Student: How does a binder cover a patch of oily side chains with charged residues scattered around it? That is the problem posed by this mostly helical site on Dedicator of cytokinesis protein 1-like.

The target sequence is: MWSAFDGEVFQIGRTKGLPFLQDTLDALFNIMMENSDSDTFDTLVFDSLVFIIGLISDRKFQHFNPVLETYIRKHFSATLAYTKLTKVLKNYVENAERLTEQLLKAMKALEYIFKFIVRSRVLFNQLYENKGEADFMESLRNLFTSFNEMMNLNSENTGMVKFPSHVHYVSICIMLPYG

The starting minibinder, 74 residues long, is: EEEEEEEEEEEEEEEKERLQEIGEEFLDERAEEKLEETKGEGEEEKEKIKKEVEKLKELFRKLVKALVEFEFSD

The predicted pose of the binder on its target:
């Protein structure tokens, strides 16, 4: 009953919402890629992604989650975004006391942020035959460790859900090449 | 009947305006922060930031409109 009704609403939302969501996400990643020699726009783009993910995670808009999943799997093409997204995330973690609000917002959107990072790395690997894969995996491992350490220190104060370690990343990487 | 339909249309428009304002304020705040970080840099860089933010504002307004209109549709 629910899945049949949700299926009709999902199909309509997918038809109406996909072009605007895709246009917005494409614009964000184009800004980031066209300014690859600079970090001028990196936090603007990152925070905008977090805002959009937060918007469609709202209960009334969650029918658009499949649209975001489709974008990541079928339309996302920013092969170098992983470098900039991980750099911004690392900066927020390393400066958590000063950037507390930004970090907390990013952690709520973290599942999709990592999906973008992993998808970007998959596309990079297709072009460059896994060049730098060990360095990427090490950087991601360090980032997850930093998140777990930070969340354990602040968990009772923030109520945040502990984010999975490197095991979650490996599972995502295996699954994404099939999508 | 007519009052309920008018109240729903008013509620939809209020929700669009609220989310569009939130999105614009978000983008203005990020732009202000970045412009402060670029003090001492050239005017070309500051104009580029302002130009990209204005483009993003228009995209955000369209996205919010589509999301809210879907929420209130049959």
């Amino acid at each position: 009953m629910w899945s049949a009704f949700d299926g009709e609403v999902f199909q309509i939302g997918r038809t109406k919402g996909l072009p605007f969501l895709q246009d917005t996400l494409d614009a964000l990643f184009n800004i980031m890629m066209e300014n690859s020699d600079s970090d001028t726009f990196d936090t603007l783009v990152f925070d905008s992604l977090v805002f959009i993910i937060g918007l469609i995670s709202d209960r009334k808009f969650q029918h658009f989650n499949p649209v975001l999943e489709t974008y990541i799997r079928k339309h996302f093409s920013a092969t170098l975004a992983y470098t900039k997204l991980t750099k911004v995330l690392k900066n927020y973690v390393e400066n958590a006391e000063r950037l507390t609000e930004q970090l907390l917002k990013a952690m709520k959107a973290l599942e999709y942020i990592f999906k973008f990072i992993v998808r970007s790395r998959v596309l990079f690997n297709q072009l460059y035959e896994n060049k730098g894969e060990a360095d990427f995996m090490e950087s991601l491992r360090n980032l997850f460790t930093s998140f777990n350490e930070m969340m354990n220190l602040n968990s009772e104060n923030t109520g945040m859900v502990k984010f999975p370690s490197h095991v979650h990343y490996v599972s995502i990487c295996i699954m994404l090449p099939y999508g | 009947e007519e009052e309920e339909e008018e109240e729903e249309e008013e509620e939809e428009e209020e929700e669009k305006e609220r989310l569009q304002e939130i999105g614009e304020e978000f983008l203005d705040e990020r732009a202000e922060e970045k412009l402060e970080e670029t003090k001492g840099e050239g005017e070309e860089e500051k104009e580029k930031i302002k130009k990209e933010v204005e483009k993003l504002k228009e995209l955000f307004r369209k996205l919010v409109k589509a999301l809210v209109e879907f929420e209130f549709s049959d």

Tutor: It lays two helices across the site, meeting hydrophobic target residues such as F20, F41, L44, F51 and F61, along with the charged D47 and K60. All structures and binding outcomes here are computed predictions, not measurements.

Student: Binder L63 rests against target F20 and L21. What is the predicted effect of L63G on binding?

Tutor: Negative, and strongly so. The mutant cannot be placed on the target with confidence. Glycine removes the hydrophobic side chain and tends to loosen helices, and either could contribute. The starting design remains the current lead.

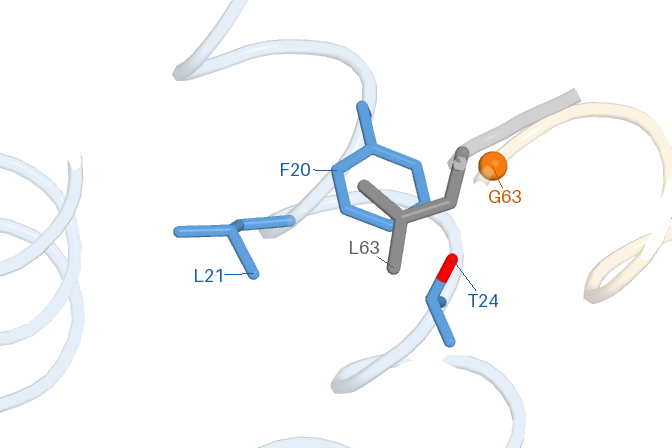
Binder L63G beside target F20, L21 and T24, with the old side chain gray, the new one orange and target residues blue. Only one of the repeated predictions is pictured each time, with dashes for its possible hydrogen bonds; the description keeps to bonds found in a majority of the models.

Student: Binder R30 touches target L44 and forms a salt bridge with D47. Is R30Y predicted to make the binder stickier?

Tutor: No, less sticky, so arginine stays. Tyrosine meets target F41 and L44 and hydrogen-bonds to the T40 backbone. The salt bridge disappears, however, as do the hydrogen bonds from binder K34 and E45 to T40. Those losses probably outweigh the new packing.

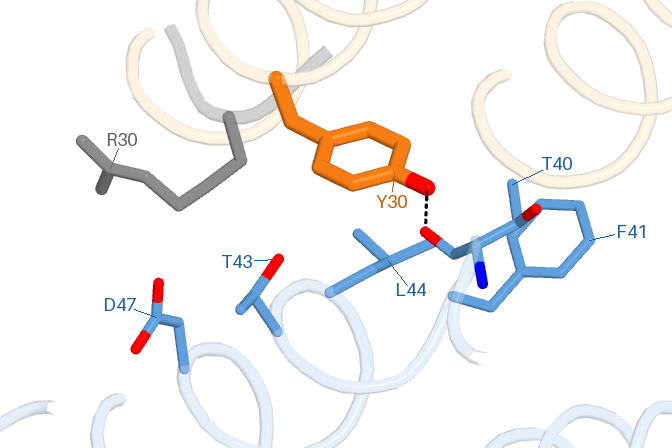
Binder R30Y with target T40, F41, L44 and D47.

Student: Binder G23 grazes target F51, while binder F70 contacts target I12, G13, H63 and F64. Is G23P with F70I a predicted improvement or a regression?

Tutor: Neither; it performs on par and is not kept. Proline leans on target F51, isoleucine touches G13, K16 and F64, and binder L59 reaches target D23. Proline usually strains a helix, but the pairing could hide opposing effects.

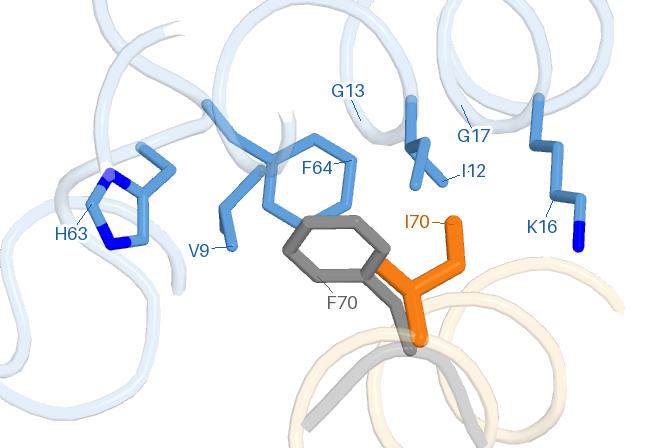
Binder F70I with target I12, G13, K16, H63 and F64.

Student: Binder E71 lies against target K60 and F61. What effect is E71A expected to have on binding?

Tutor: Positive, and this mutant becomes the current lead. Alanine keeps only the contact with target F61. It favors helices and removes a charge beside an aromatic ring, which may help, though the contacts alone don't explain the gain.

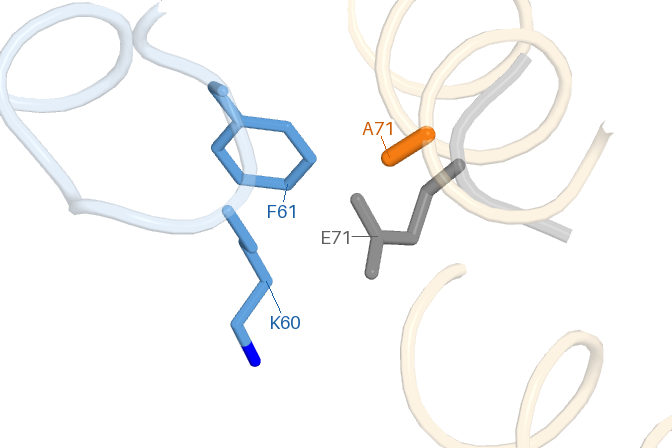
Binder E71A with target K60 and F61.

Student: Back at binder R30, which meets target L44 and pairs with D47, does R30H make the modelled binder stickier?

Tutor: No, far less sticky, and it is dropped. Histidine touches target T43, L44 and D47, with a hydrogen bond replacing the salt bridge. Binder L19 and F70 gain contacts, but binder F26 loses target F51. Being shorter and mostly uncharged, histidine is probably a poorer partner for the aspartate.

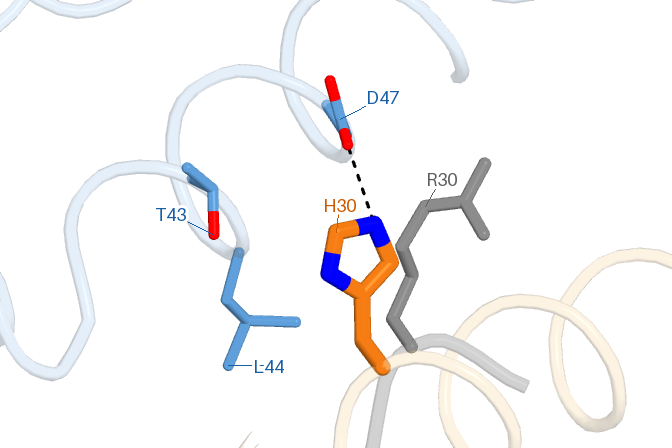
Binder R30H with target T43, L44 and D47.

Student: Binder K34 touches target T40 and hydrogen-bonds to its backbone, and binder L67 sits among target L55, F61 and F64. Is K34L with L67M an improvement or a regression?

Tutor: A predicted improvement, so both join the current lead. Leucine contacts target L44, while methionine keeps its predecessor's partners. Binder positions 34, 45 and 49 let go of target T40, and binder L59 gains target D23. Added hydrophobic packing may be responsible, but neither substitution can be credited alone.

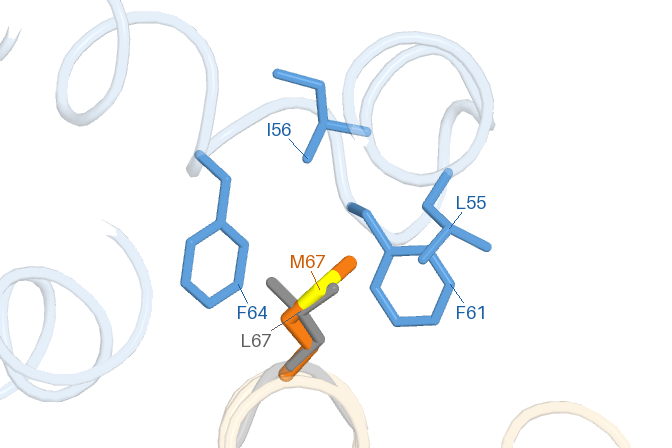
Binder L67M with target L55, I56, F61 and F64.

Student: Binder A71 touches target F61. What does restoring glutamate, A71E, do to predicted binding?

Tutor: The effect is neutral, so alanine stays. Glutamate again touches target K60 as well as F61, and binder E45 and I49 recover their contacts with target T40. Alanine's earlier advantage therefore seems to depend on the surrounding sequence.

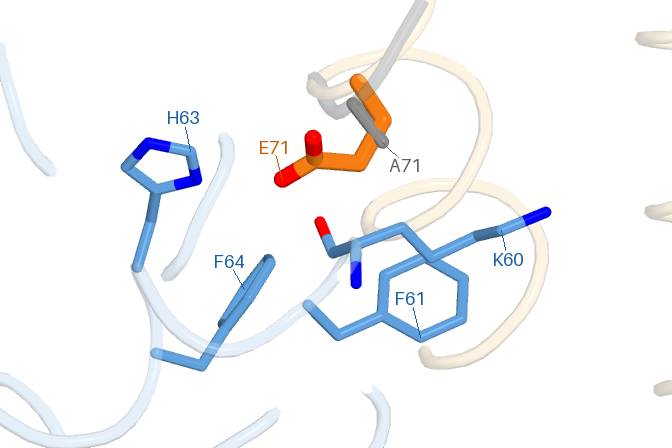
Binder A71E with target K60, F61, H63 and F64.

Student: Binder L63 now nestles against target F20, L21 and I52, while binder V64 only brushes target L55. Are L63R and V64L together expected to make it stickier?

Tutor: No, far less sticky, and the pair is discarded. No reliable bound arrangement emerges. Pushing a charge into a hydrophobic cluster is the likely problem, consistent with the glycine result at binder position 63, although this mutant does not separate the two substitutions.

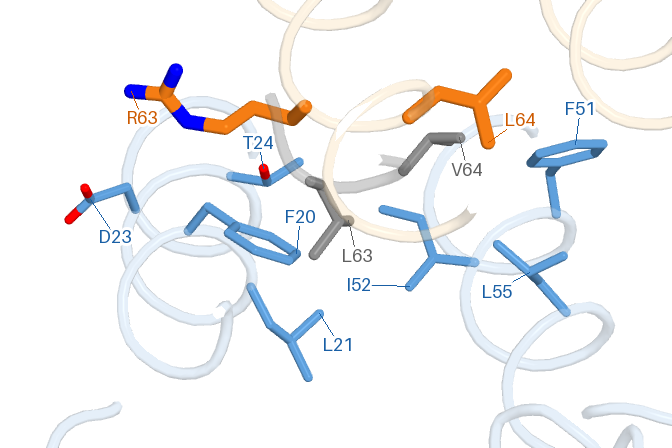
Binder L63R and V64L with target F20, L21, I52 and L55.

Student: Binder F70 contacts target G13, H63 and F64, and binder A71 contacts target F61. Does F70V with A71L improve on the current lead or fall behind?

Tutor: It falls behind in the predictions and is not kept. Valine touches target K16 and F64 but misses G13 and H63. Leucine meets target K60 and F61, while binder V68 loses F61. Either the missing ring or the added bulk next door could be responsible.

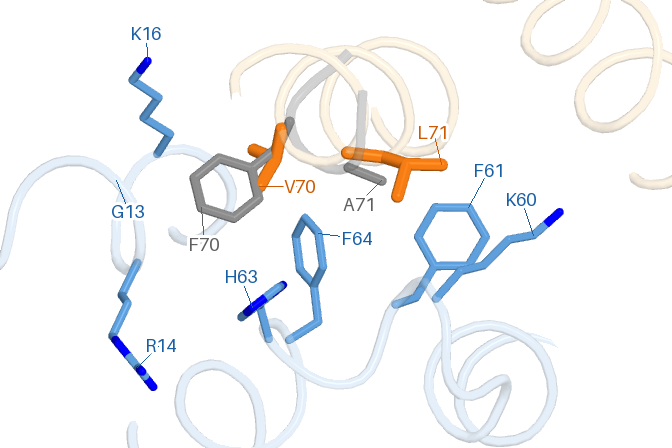
Binder F70V and A71L with target K16, K60, F61, H63 and F64.

Student: Binder E15 forms a salt bridge with target K60, and binder A71 still rests on target F61. What is the computed effect of E15N with A71T?

Tutor: Negative, so neither is retained. Asparagine hydrogen-bonds to target K60, and threonine keeps F61 while hydrogen-bonding to H63. Binder R18 no longer sits near the like charge of target K60, but binder L59 loses target D23. Both new residues suit helices less well, which may outweigh their hydrogen bonds.

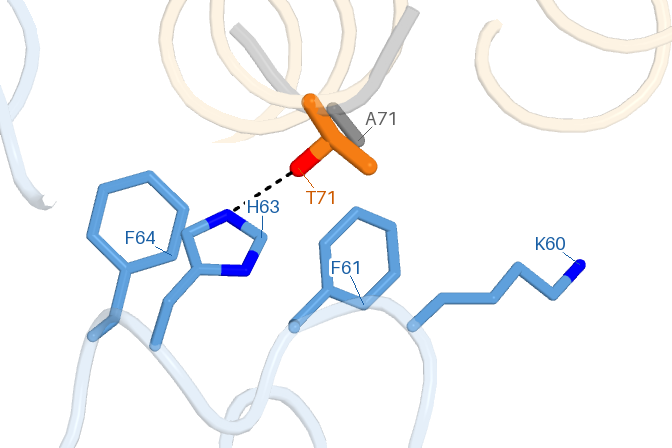
Binder A71T with target K60, F61, H63 and F64.

Student: Binder E52 lies against target I31 and F41, and binder V64 skims target L55. Do E52I and V64L make the binder stickier?

Tutor: Yes, stickier by prediction, and both enter the current lead. Isoleucine keeps the same target neighbors, leucine still hardly reaches L55, and binder L34 adds target T40 and F41. Replacing a carboxylate with hydrocarbon beside two oily residues is a plausible reason, though V64L may contribute too.

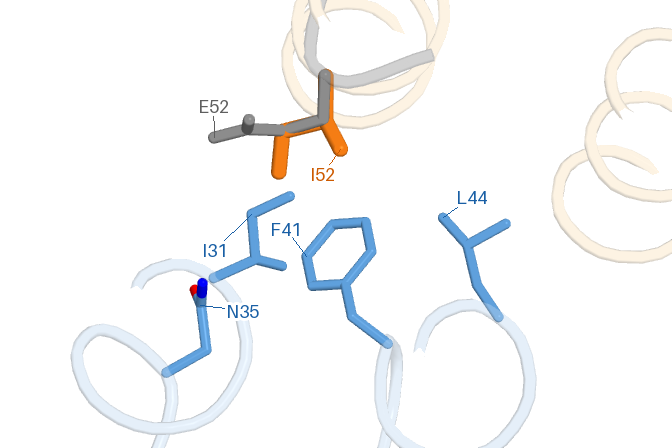
Binder E52I with target I31, N35, F41 and L44.

Student: Binder G23 makes only glancing contact with target F51. Is G23A an improvement or a regression in modelled binding?

Tutor: Neither; it performs on par, and glycine stays. The methyl group settles against target F51, while binder F60 gains target S48 and binder L64 gains target L55. Extra contacts evidently need not add up to an advantage.

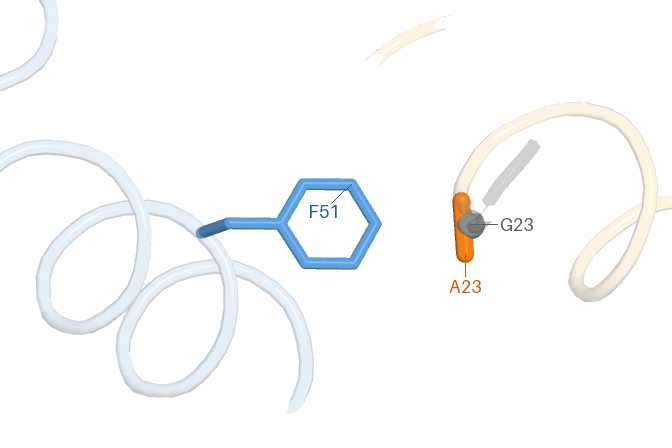
Binder G23A with target F51.

Student: In the current lead, binder R30 touches target L44 and D47 without a salt bridge. What is the predicted effect of R30K?

Tutor: Neutral, so arginine remains. Lysine keeps both contacts and forms a salt bridge with target D47. Taken with the tyrosine and histidine results, this suggests that the position suits a long, flexible, positive side chain of either kind.

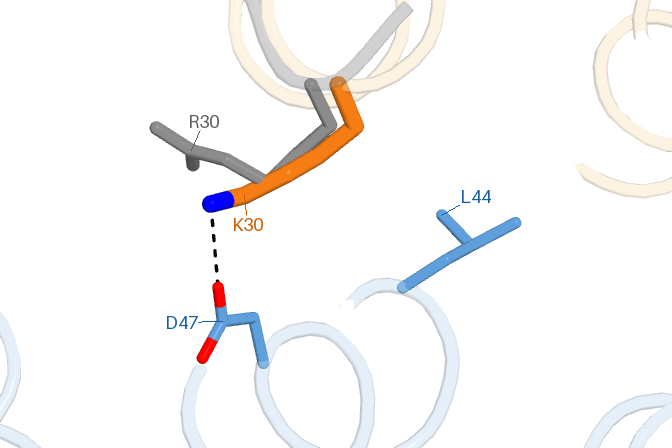
Binder R30K with target L44 and D47.

Student: Binder E15 pairs its charge with target K60. Is E15L expected to make the binder stickier?

Tutor: No, about equally sticky, and it is not adopted. Leucine lies against target K60 with no salt bridge. Perhaps that charge pair is worth little at the edge of the site, or the packing compensates for its loss.

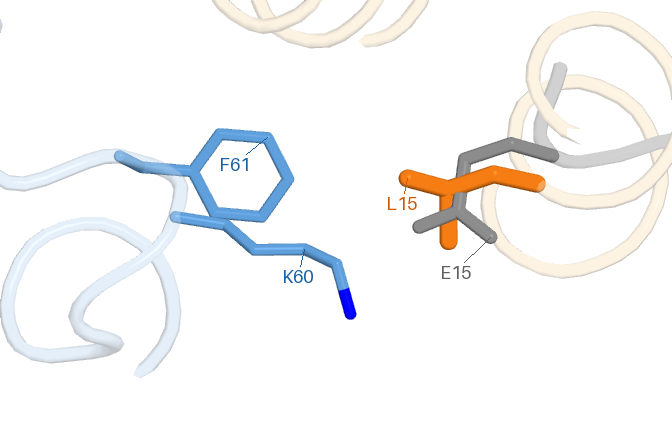
Binder E15L with target K60 and F61.

Student: With binder G23 just grazing target F51, and binder R30 against target L44 and D47, is combining G23A and R30K a step forward or back?

Tutor: Neither; predicted binding is comparable, and the current lead stands. Alanine meets target F51, lysine bridges to D47, and binder F60 and L64 again reach target S48 and L55, respectively. Two individually neutral substitutions show no sign of cooperating.

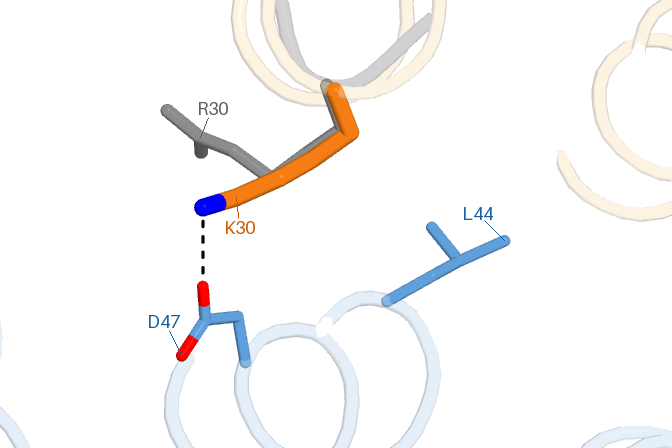
Binder R30K, from the double mutant, with target L44 and D47.

Student: Binder L59 touches target D23 and T24, and binder R30 still touches target L44 and D47. How does R30K with L59K affect computed binding?

Tutor: The effect is neutral, so neither carries forward. Binder K30 pairs with target D47. Binder K59 keeps leucine's contacts, adds target A27, and forms a salt bridge with D23 and a backbone hydrogen bond with T24. The cost of stripping water from these charges may offset their attraction.

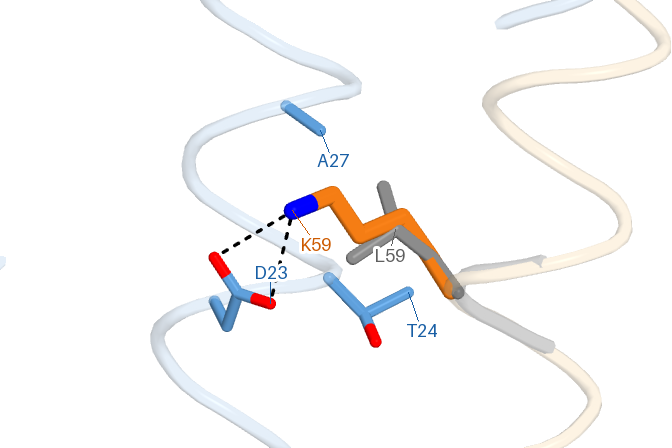
Binder L59K, from the double mutant, with target D23, T24 and A27.

Student: Does L59K alone, replacing the leucine beside target D23 and T24, make the binder stickier?

Tutor: No, it is predicted to be about equally sticky, and leucine stays. Lysine makes the same contacts as in the double mutant. This partly polar spot seems to accept either hydrocarbon packing or a charge pair.

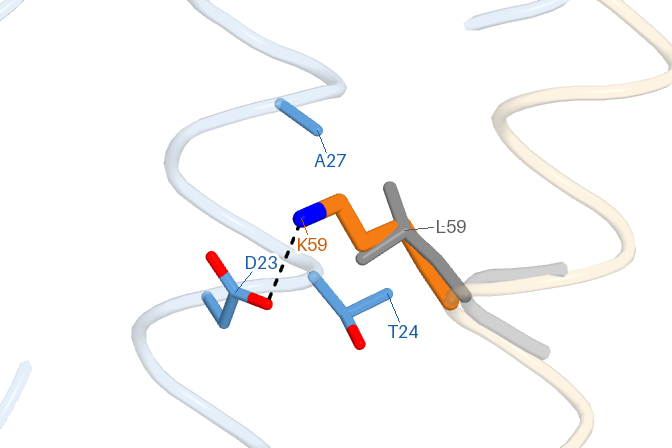
Binder L59K with target D23, T24 and A27.

Student: Which design comes out best overall?

Tutor: The one carrying K34L, E52I, V64L, L67M and E71A. It is predicted to bind far better than the starting design, and its interface is modelled with confidence.

Its sequence is: EEEEEEEEEEEEEEEKERLQEIGEEFLDERAEELLEETKGEGEEEKEKIKKIVEKLKELFRKLLKAMVEFAFSD

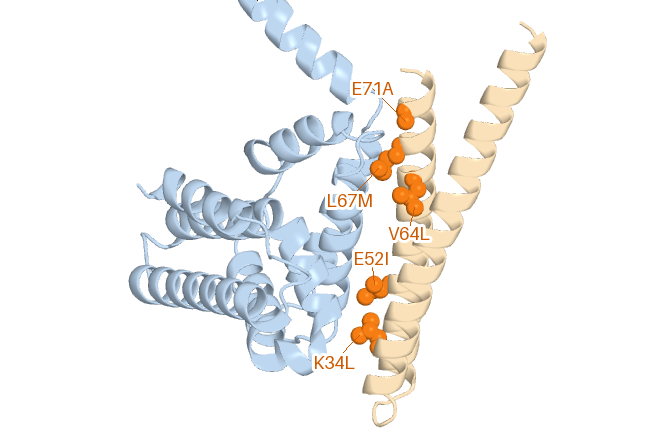
The whole final complex, with the target pale blue, the binder pale orange and the side chains that differ from the start as orange spheres.

Student: So what does this target want from a binder?

Tutor: The predictions favor a long hydrophobic face. The clearest case is binder L63, against target F20, L21, T24 and I52. At one end, binder L34 and I52 cover the area around target F41. At the other, binder M67 meets target L55, F61 and F64, and binder F70 meets target H63 and F64. The gains involving binder positions 34, 52, 64 and 67 come from paired substitutions, so their individual shares are unknown. Binder F26, L56 and F60 fill out the middle, though no mutant tests them.

Beside that face, the predictions favor arginine or lysine at binder position 30, near target D47. Alanine suits binder position 71, although its advantage depends on context, and positions 15, 23 and 59 tolerate some change without benefit. They argue against glycine and probably a charge at binder position 63, tyrosine or histidine at 30, and the pairs F70V with A71L and E15N with A71T. An added salt bridge or hydrogen bond is not, by itself, a reason to expect tighter binding.